The target is an HPt domain-containing protein from Arenivirga flava, possibly one domain of it: MIAYLPMGTDGLVDTAVLDKLSREIDVSGAQTARFVQRFISLWPTRRDAIRSTVEVRDRQRAIEAALSLKTTAEMLGAMPLYELSQSIEQSVRAGDWDGALRRLGDVEELGPRTNAVLADWAGGRL

The starting binder is an antibody Fv, numbered sequentially along each chain: VH: EVKLEESGGGLVQPGGSMKLSCVASGFDSFFFVINWVRQSPEKGLEWVAEIISFSSGEVTYYAESVKGRFTISSDKSKRSVYLQMNNLRAEDTGIYFCSLDRYGLNYWGQGTLVTVSS VL: QAVVTQESALTTSPGETVTLTCRSSTGAVTTYNFANWVQEKPDHLFTGLIGGTSNRNPGVPARFSGSLIGDKAALTITGAQTDDEAIYFCALRINKQWVFGGGTKLTVL

The predicted pose of the binder on its target:
Amino acid sequence: MIAYLPMGTDGLVDTAVLDKLSREIDVSGAQTARFVQRFISLWPTRRDAIRSTVEVRDRQRAIEAALSLKTTAEMLGAMPLYELSQSIEQSVRAGDWDGALRRLGDVEELGPRTNAVLADWAGGRL
Amino acid sequence: EVKLEESGGGLVQPGGSMKLSCVASGFDSFFFVINWVRQSPEKGLEWVAEIISFSSGEVTYYAESVKGRFTISSDKSKRSVYLQMNNLRAEDTGIYFCSLDRYGLNYWGQGTLVTVSS
Amino acid sequence: QAVVTQESALTTSPGETVTLTCRSSTGAVTTYNFANWVQEKPDHLFTGLIGGTSNRNPGVPARFSGSLIGDKAALTITGAQTDDEAIYFCALRINKQWVFGGGTKLTVL
């Protein structure tokens, strides 16, 4: 649950999470920035995996695709994307395929917006 | 059909306060993004504030010219967005529009006039 | 402070192709600026045409298209109609804010 986002955050990405990750795994932040860039470049693959598995009602693969996005979004501080992924996971587990299908448009919209914030953060550290 | 309706505009003295409302309907989405944009003869179109509203919270952004004076908020159950405007200045005069953002500033209301004058 | 610049006016004729451009003072326009094109007709009637650089809003005629050309965002009207006479605003997302251009008045003669 996102209880509060402080004024001045990007909203779609809590960049303090990325800054903390950088401090924990590398001195310059370059490795974290490369990880962020890889997430950005893999977005079409993740989007297509969620879309295709939900459209064919492949329960196990849809759950796996949603969990993969959810976990990665949380690691990057992308909490709205995390919540969207969680909503899709929950719908699929409950057998609510119409609910999951209705969220595919949200995936298409939120991903590029999230990537823009991530790209801006990474660009300042490469 | 997406529909947006602004309300709450009127005449107010400098230093006064006013609250604008935007009611949005005709869409089903996990989250919504509403922007307030104002238009004046002197400045043309000027972005004022944005709210990203989702089930567990909301995120807000403000133009520098209104930061600290204006507050954007939402009532998700009423599909409504509010703009609380305090310490109003003559420069805040204009027609205020709310816009629903789906890949951009896609849907616009008809606007509500705010006049700040002594 | 970022400035978004558009042509102040353009004239075209019915059936012609016309391209409006949108430039940022902060550098080249990219897909991460989420370029928007909004049409204003008399009595402050605003209609969003294009968002996210090239995504046409539902109900917007196919003659309107958005793209990046060089370092600018562009709105192209292929086969302009007299009803397209309007003011066209560009908006770019820059530093977590929307920045509007001054608008281009398109005359269709």
């Amino acid at each position: 649950m996102i209880a509060y986002l402080p004024m001045g955050t990007d909203g779609l990405v809590d960049t303090a999470v990325l800054d903390k990750l950088s401090r924990e795994i590398d001195v310059s932040g370059a490795q974290t920035a490369r990880f962020v860039q890889r997430f950005i470049s893999l977005w079409p693959t993740r989007r297509d995996a969620i879309r295709s598995t939900v459209e064919v009602r492949d329960r196990q693969r849809a759950i796996e695709a949603a969990l993969s996005l959810k976990t990665t979004a949380e690691m990057l501080g992308a909490m709205p994307l995390y919540e969207l992924s969680q909503s899709i996971e929950q719908s699929v587990r409950a057998g609510d395929w119409d609910g999951a299908l209705r969220r595919l448009g949200d995936v298409e919209e939120l991903g590029p917006r999230t990537n823009a914030v991530l790209a801006d953060w990474a660009g300042g550290r490469l | 059909e997406v529909k947006l309706e602004e309300s709450g505009g009127g005449l107010v003295q400098p230093g006064g306060s006013m609250k604008l409302s935007c009611v949005a309907s005709g869409f089903d989405s996990f989250f919504f993004v509403i922007n307030w944009v104002r238009q004046s003869p002197e400045k043309g179109l000027e972005w004022v504030a944005e709210i990203i509203s989702f089930s567990s919270g909301e995120v807000t952004y403000y133009a520098e010219s209104v930061k600290g004076r204006f507050t954007i908020s939402s009532d998700k159950s009423k599909r409504s967005v509010y703009l609380q405007m305090n310490n109003l200045r003559a420069e805040d005069t204009g027609i205020y529009f709310c816009s629903l953002d789906r890949y951009g500033l896609n849907y616009w209301g008809q606007g509500t006039l705010v006049t700040v004058s002594s | 402070q970022a400035v978004v610049t558009q042509e102040s006016a353009l004239t075209t004729s019915p059936g012609e192709t016309v391209t409006l451009t949108c430039r940022s003072s902060t550098g080249a326009v990219t897909t991460y600026n989420f370029a928007n094109w909004v049409q204003e007709k008399p009595d402050h009637l605003f209609t969003g045409l294009i968002g996210g650089t090239s995504n046409r809003n539902p109900g917007v005629p196919a003659r309107f298209s958005g793209s990046l050309i060089g370092d600018k965002a562009a709105l192209t009207i292929t086969g302009a109609q007299t009803d397209d006479e309007a003011i066209y605003f560009c908006a770019l997302r820059i530093n977590k804010q929307w920045v509007f251009g001054g608008g281009t008045k398109l005359t269709v003669l």

The site is mostly helical. It combines a nonpolar patch (M79, P80, L84, L110), acidic residues (E83, D106, E108, E109) and arginines (R102, R103, R113), with P112 and the D10–L12 loop nearby. Every structure, gain, loss and neutral effect described here is a computational estimate, not a measurement.

What happens with heavy-chain F31Y plus light-chain Y32A? F31, in CDR-H1, rests against target D106, E109 and L110, while Y32, in CDR-L1, covers target N115, A116 and A119.

Result: The pair is predicted to be damaging. The candidate cannot be placed reliably on the target, and neither edit can be blamed individually.

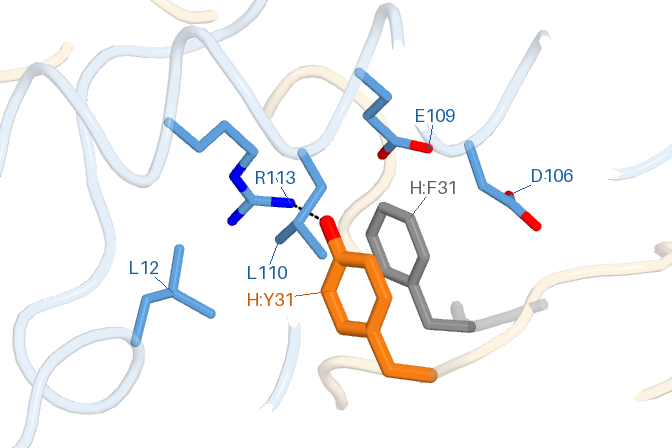
Heavy-chain F31Y, old side chain gray and new orange, with target L12, D106, E109, L110 and R113 in blue. In every panel, a dashed line is a polar contact in that particular model; a bond that most other predictions lack is treated as absent in the text.

How does light-chain Y32V fare alone, replacing the ring over target N115, A116 and A119?

Result: Predicted affinity decreases, and the binding position is uncertain. Valine may be too short to cover that helix surface.

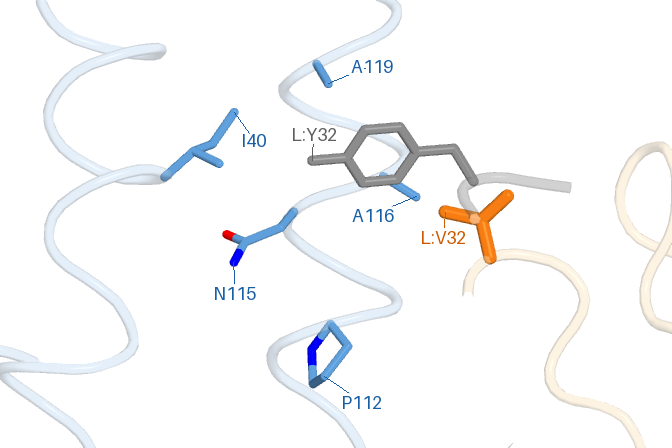
Light-chain Y32V with target I40, P112, N115, A116 and A119.

What about heavy-chain G104A, at a CDR-H3 glycine with no consistent target contact?

Result: This candidate is a poorer predicted binder, with no dependable placement. Contacts do not explain this, though the loop may need glycine's backbone freedom.

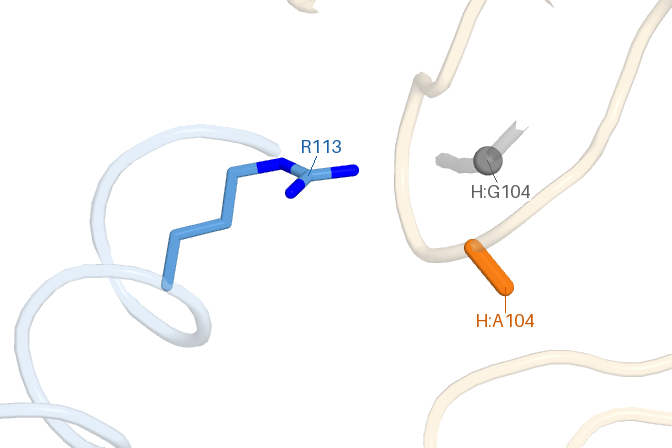
Heavy-chain G104A with target R113.

What does heavy-chain Y103G do? This CDR-H3 tyrosine lies against target E108 and E109.

Result: The edit is predicted to be advantageous and enters the running best. The glycine backbone hydrogen-bonds to E109, while heavy-chain R102 loses its salt bridge to that residue. Removing the ring probably lets the loop backbone approach the helix.

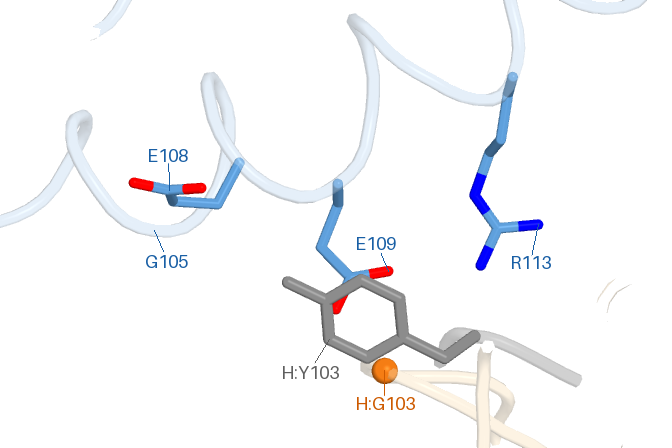
Heavy-chain Y103G with target G105, E108, E109 and R113.

How does light-chain Y32L compare with the running best, where the tyrosine touches target N115 and A116?

Result: The predicted effect is strongly negative, and no trustworthy complex emerges. Leucine, like valine, is greasy, so the tyrosine's flat ring or hydroxyl may be what matters.

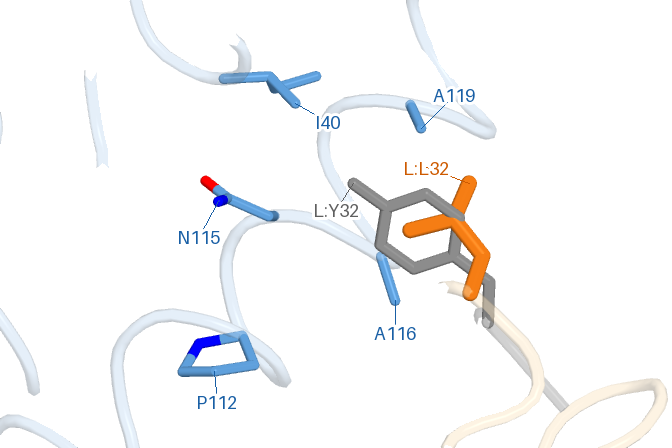
Light-chain Y32L with target I40, P112, N115, A116 and A119.

What follows from combining heavy-chain F54Y and D101H? F54, in CDR-H2, touches target P80. D101, in CDR-H3, forms a salt bridge with target R113 but sits near the like-charged E109.

Result: Predicted affinity increases greatly, and both edits join the running best. The binder shifts, with Y54 contacting P80 and E83, and H101 hydrogen-bonding to E109. Heavy-chain E50 now pairs with R113, and heavy-chain F31 reaches target L84. Heavy-chain D28 and F30 give up some contacts. Relief of charge repulsion and a better ring fit are both plausible, but their shares cannot be separated.

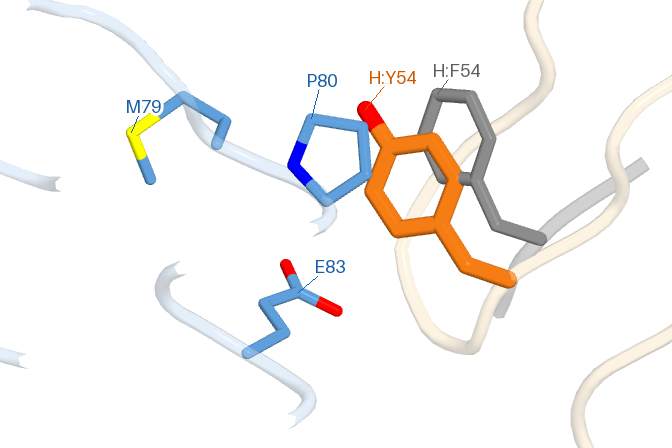
Heavy-chain F54Y with target M79, P80 and E83.

What is the effect of heavy-chain Y54V, where the ring meets target P80 and E83?

Result: It is predicted to be very harmful. Valine touches the same residues, so the contacts alone do not explain the drop. A broad ring may cover them more fully.

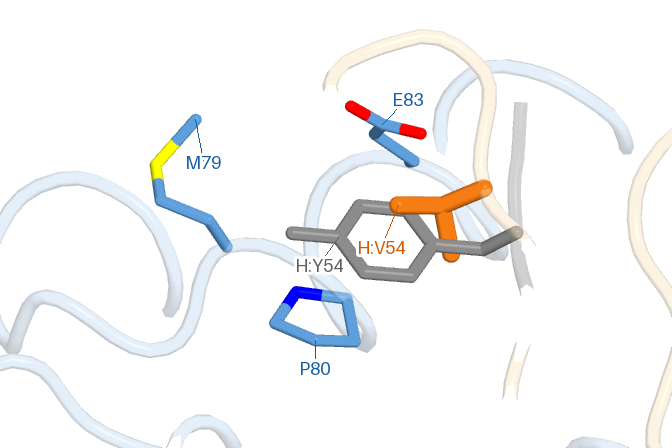
Heavy-chain Y54V with target M79, P80 and E83.

And heavy-chain Y54Q, which puts an amide in place of the ring on target P80 and E83?

Result: The candidate is a much poorer predicted binder. Glutamine touches P80 and hydrogen-bonds to its backbone and to E83, but the binder moves, and heavy-chain S55 and S56 lose hydrogen bonds to E83. The new polar contacts apparently cannot replace the ring.

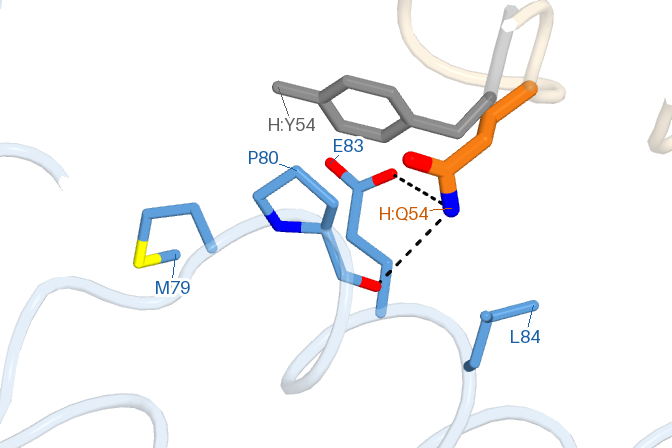
Heavy-chain Y54Q with target M79, P80, E83 and L84.

How does heavy-chain G103L fare, at a glycine that now only grazes target E109?

Result: The predicted effect is negative. Leucine leans on E109, but heavy-chain H101 loses its hydrogen bond there, and new contacts elsewhere do not compensate. As with the original tyrosine, bulk seems to hinder the loop's fit.

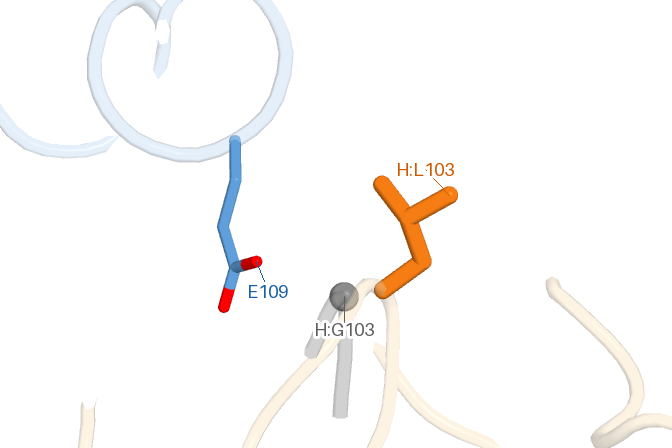
Heavy-chain G103L with target E109.

What about heavy-chain Y54K, which swaps the ring beside target P80 and E83 for a positive charge?

Result: Predicted affinity decreases sharply. Lysine touches P80 but forms no salt bridge with E83. The binder shifts, restoring the pairing of heavy-chain D28 with target R103 but losing the heavy-chain S56 backbone bond to E83. Shape appears to matter more here than opposite charge.

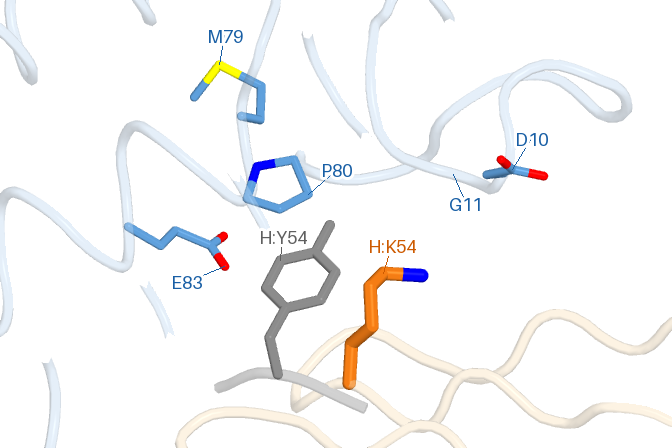
Heavy-chain Y54K with target D10, G11, M79, P80 and E83.

What does heavy-chain E50R do? This CDR-H2 glutamate forms a salt bridge with target R113.

Result: The edit is predicted to be severely damaging, and the binder's placement becomes unreliable. It likely turns an attraction into repulsion between arginines.

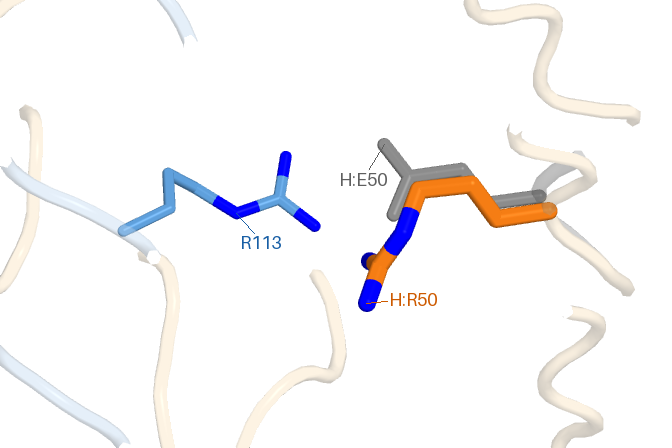
Heavy-chain E50R, laid onto the earlier design's pose, with target R113.

What comes of heavy-chain R102P, at a CDR-H3 arginine that only brushes target D106?

Result: This is a better predicted binder and becomes the running best. Proline nestles against the target's own R102. Heavy-chain Y54 gains contact with target M79, heavy-chain H101 with D106, and light-chain F34 with E109, while a few other contacts lapse. Removing a positive charge near the target's arginine may allow a closer fit.

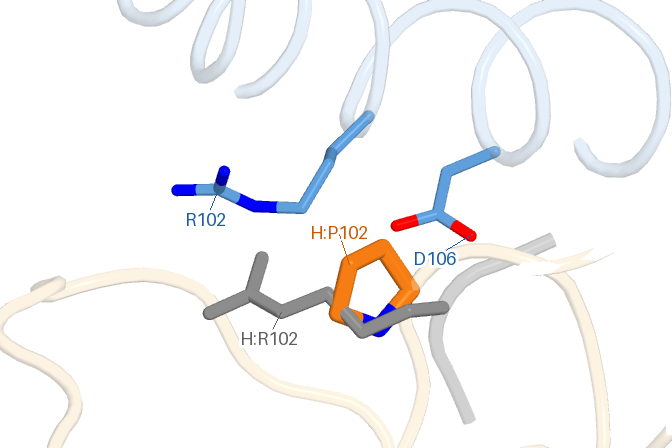
Heavy-chain R102P with target R102 and D106, the old binder laid onto the new pose.

How does heavy-chain Y54I compare, now that the tyrosine spans target M79, P80 and E83?

Result: The predicted effect is heavily negative. Isoleucine keeps P80 and E83 but misses M79, and heavy-chain H101 and G103 lose contacts with target D106. The ring's reach may help seat the whole binder.

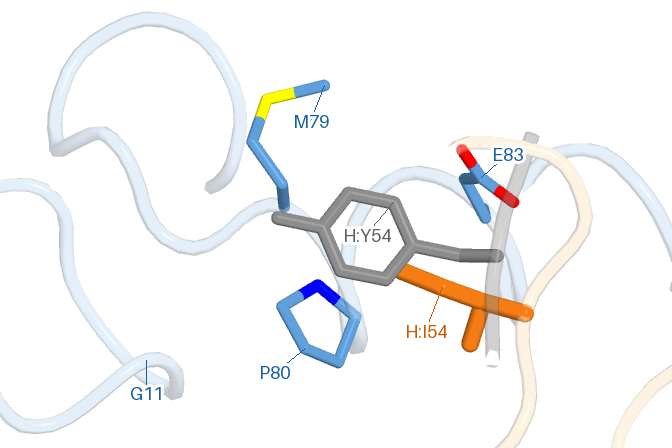
Heavy-chain Y54I with target G11, M79, P80 and E83.

What happens with heavy-chain P102Y, replacing the proline that rests on target R102?

Result: The edit is predicted to be tolerated, with about no change, and the running best keeps proline. Tyrosine lies against R102 and hydrogen-bonds to it, while heavy-chain F31 and H101 lose contact with target L110 and D106, respectively. Since such different shapes perform alike, the earlier gain may owe more to removing arginine than to proline's rigidity.

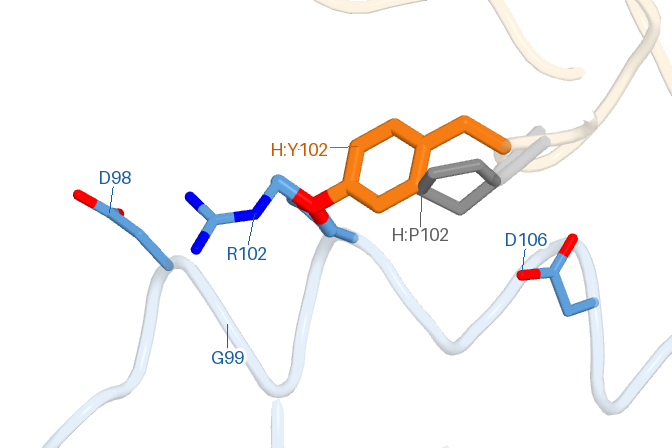
Heavy-chain P102Y with target D98, G99, R102 and D106.

What about heavy-chain G103D together with light-chain Y32E? The glycine backbone now hydrogen-bonds to target D106, and the tyrosine touches target P112.

Result: The pair is predicted to be highly harmful. Aspartate only skims D106, glutamate finds no lasting partner, and heavy-chain H101 and light-chain W98 lose contacts. An acid beside D106 and the missing ring could each contribute.

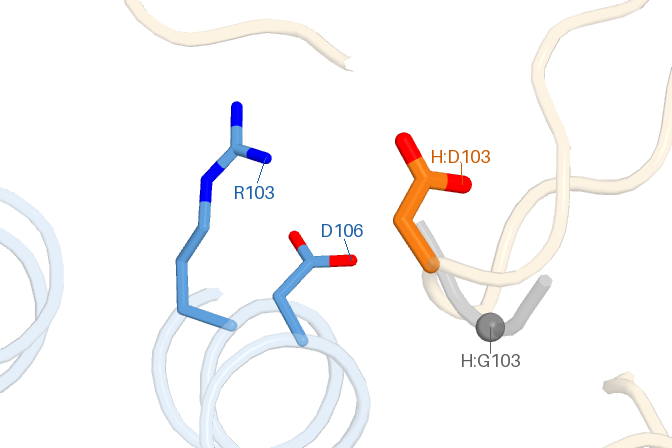
Heavy-chain G103D with target R103 and D106.

The best design overall carries heavy-chain F54Y, D101H, R102P and Y103G. It is a far better predicted binder than the start and has a confidently modelled interface: VH: EVKLEESGGGLVQPGGSMKLSCVASGFDSFFFVINWVRQSPEKGLEWVAEIISYSSGEVTYYAESVKGRFTISSDKSKRSVYLQMNNLRAEDTGIYFCSLHPGGLNYWGQGTLVTVSS VL: QAVVTQESALTTSPGETVTLTCRSSTGAVTTYNFANWVQEKPDHLFTGLIGGTSNRNPGVPARFSGSLIGDKAALTITGAQTDDEAIYFCALRINKQWVFGGGTKLTVL

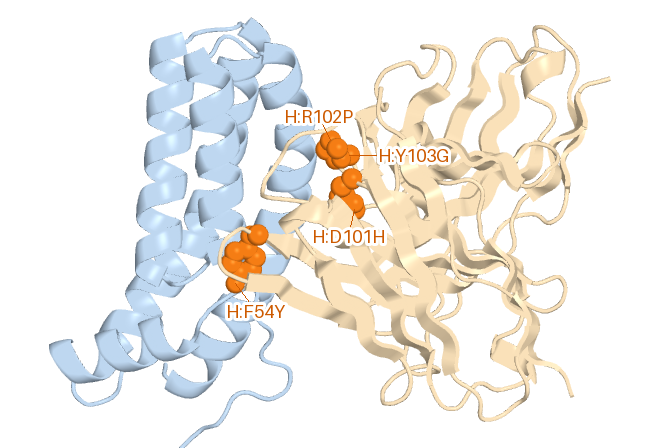
The final complex, target pale blue and binder pale orange, with side chains that differ from the start as orange spheres.

For this target, the predictions favor an aromatic ring at heavy-chain 54, covering target M79, P80 and E83. Valine, isoleucine, glutamine and lysine all fall far short of tyrosine. They also favor keeping light-chain Y32, near target P112, and acidic heavy-chain E50 opposite R113.

In CDR-H3, the predictions favor an uncharged proline or tyrosine at heavy-chain 102, against target R102, and glycines at 103 and 104. Histidine at 101 suits target D106 and E109 in the model, though it is introduced only alongside F54Y. Further modelled support comes from heavy-chain F31 on the nonpolar patch, heavy-chain S55 at E83, light-chain F34 beside P112, and heavy-chain Y61 and light-chain K96 at D10, none of them tested alone.

The predictions argue against replacing the tyrosines at heavy-chain 54 and light-chain 32 with nonaromatic side chains, adding bulk at heavy-chain 103 or 104, and placing arginine at heavy-chain 50 or 102. Less certainly, they also argue against acids facing target D106 and E109.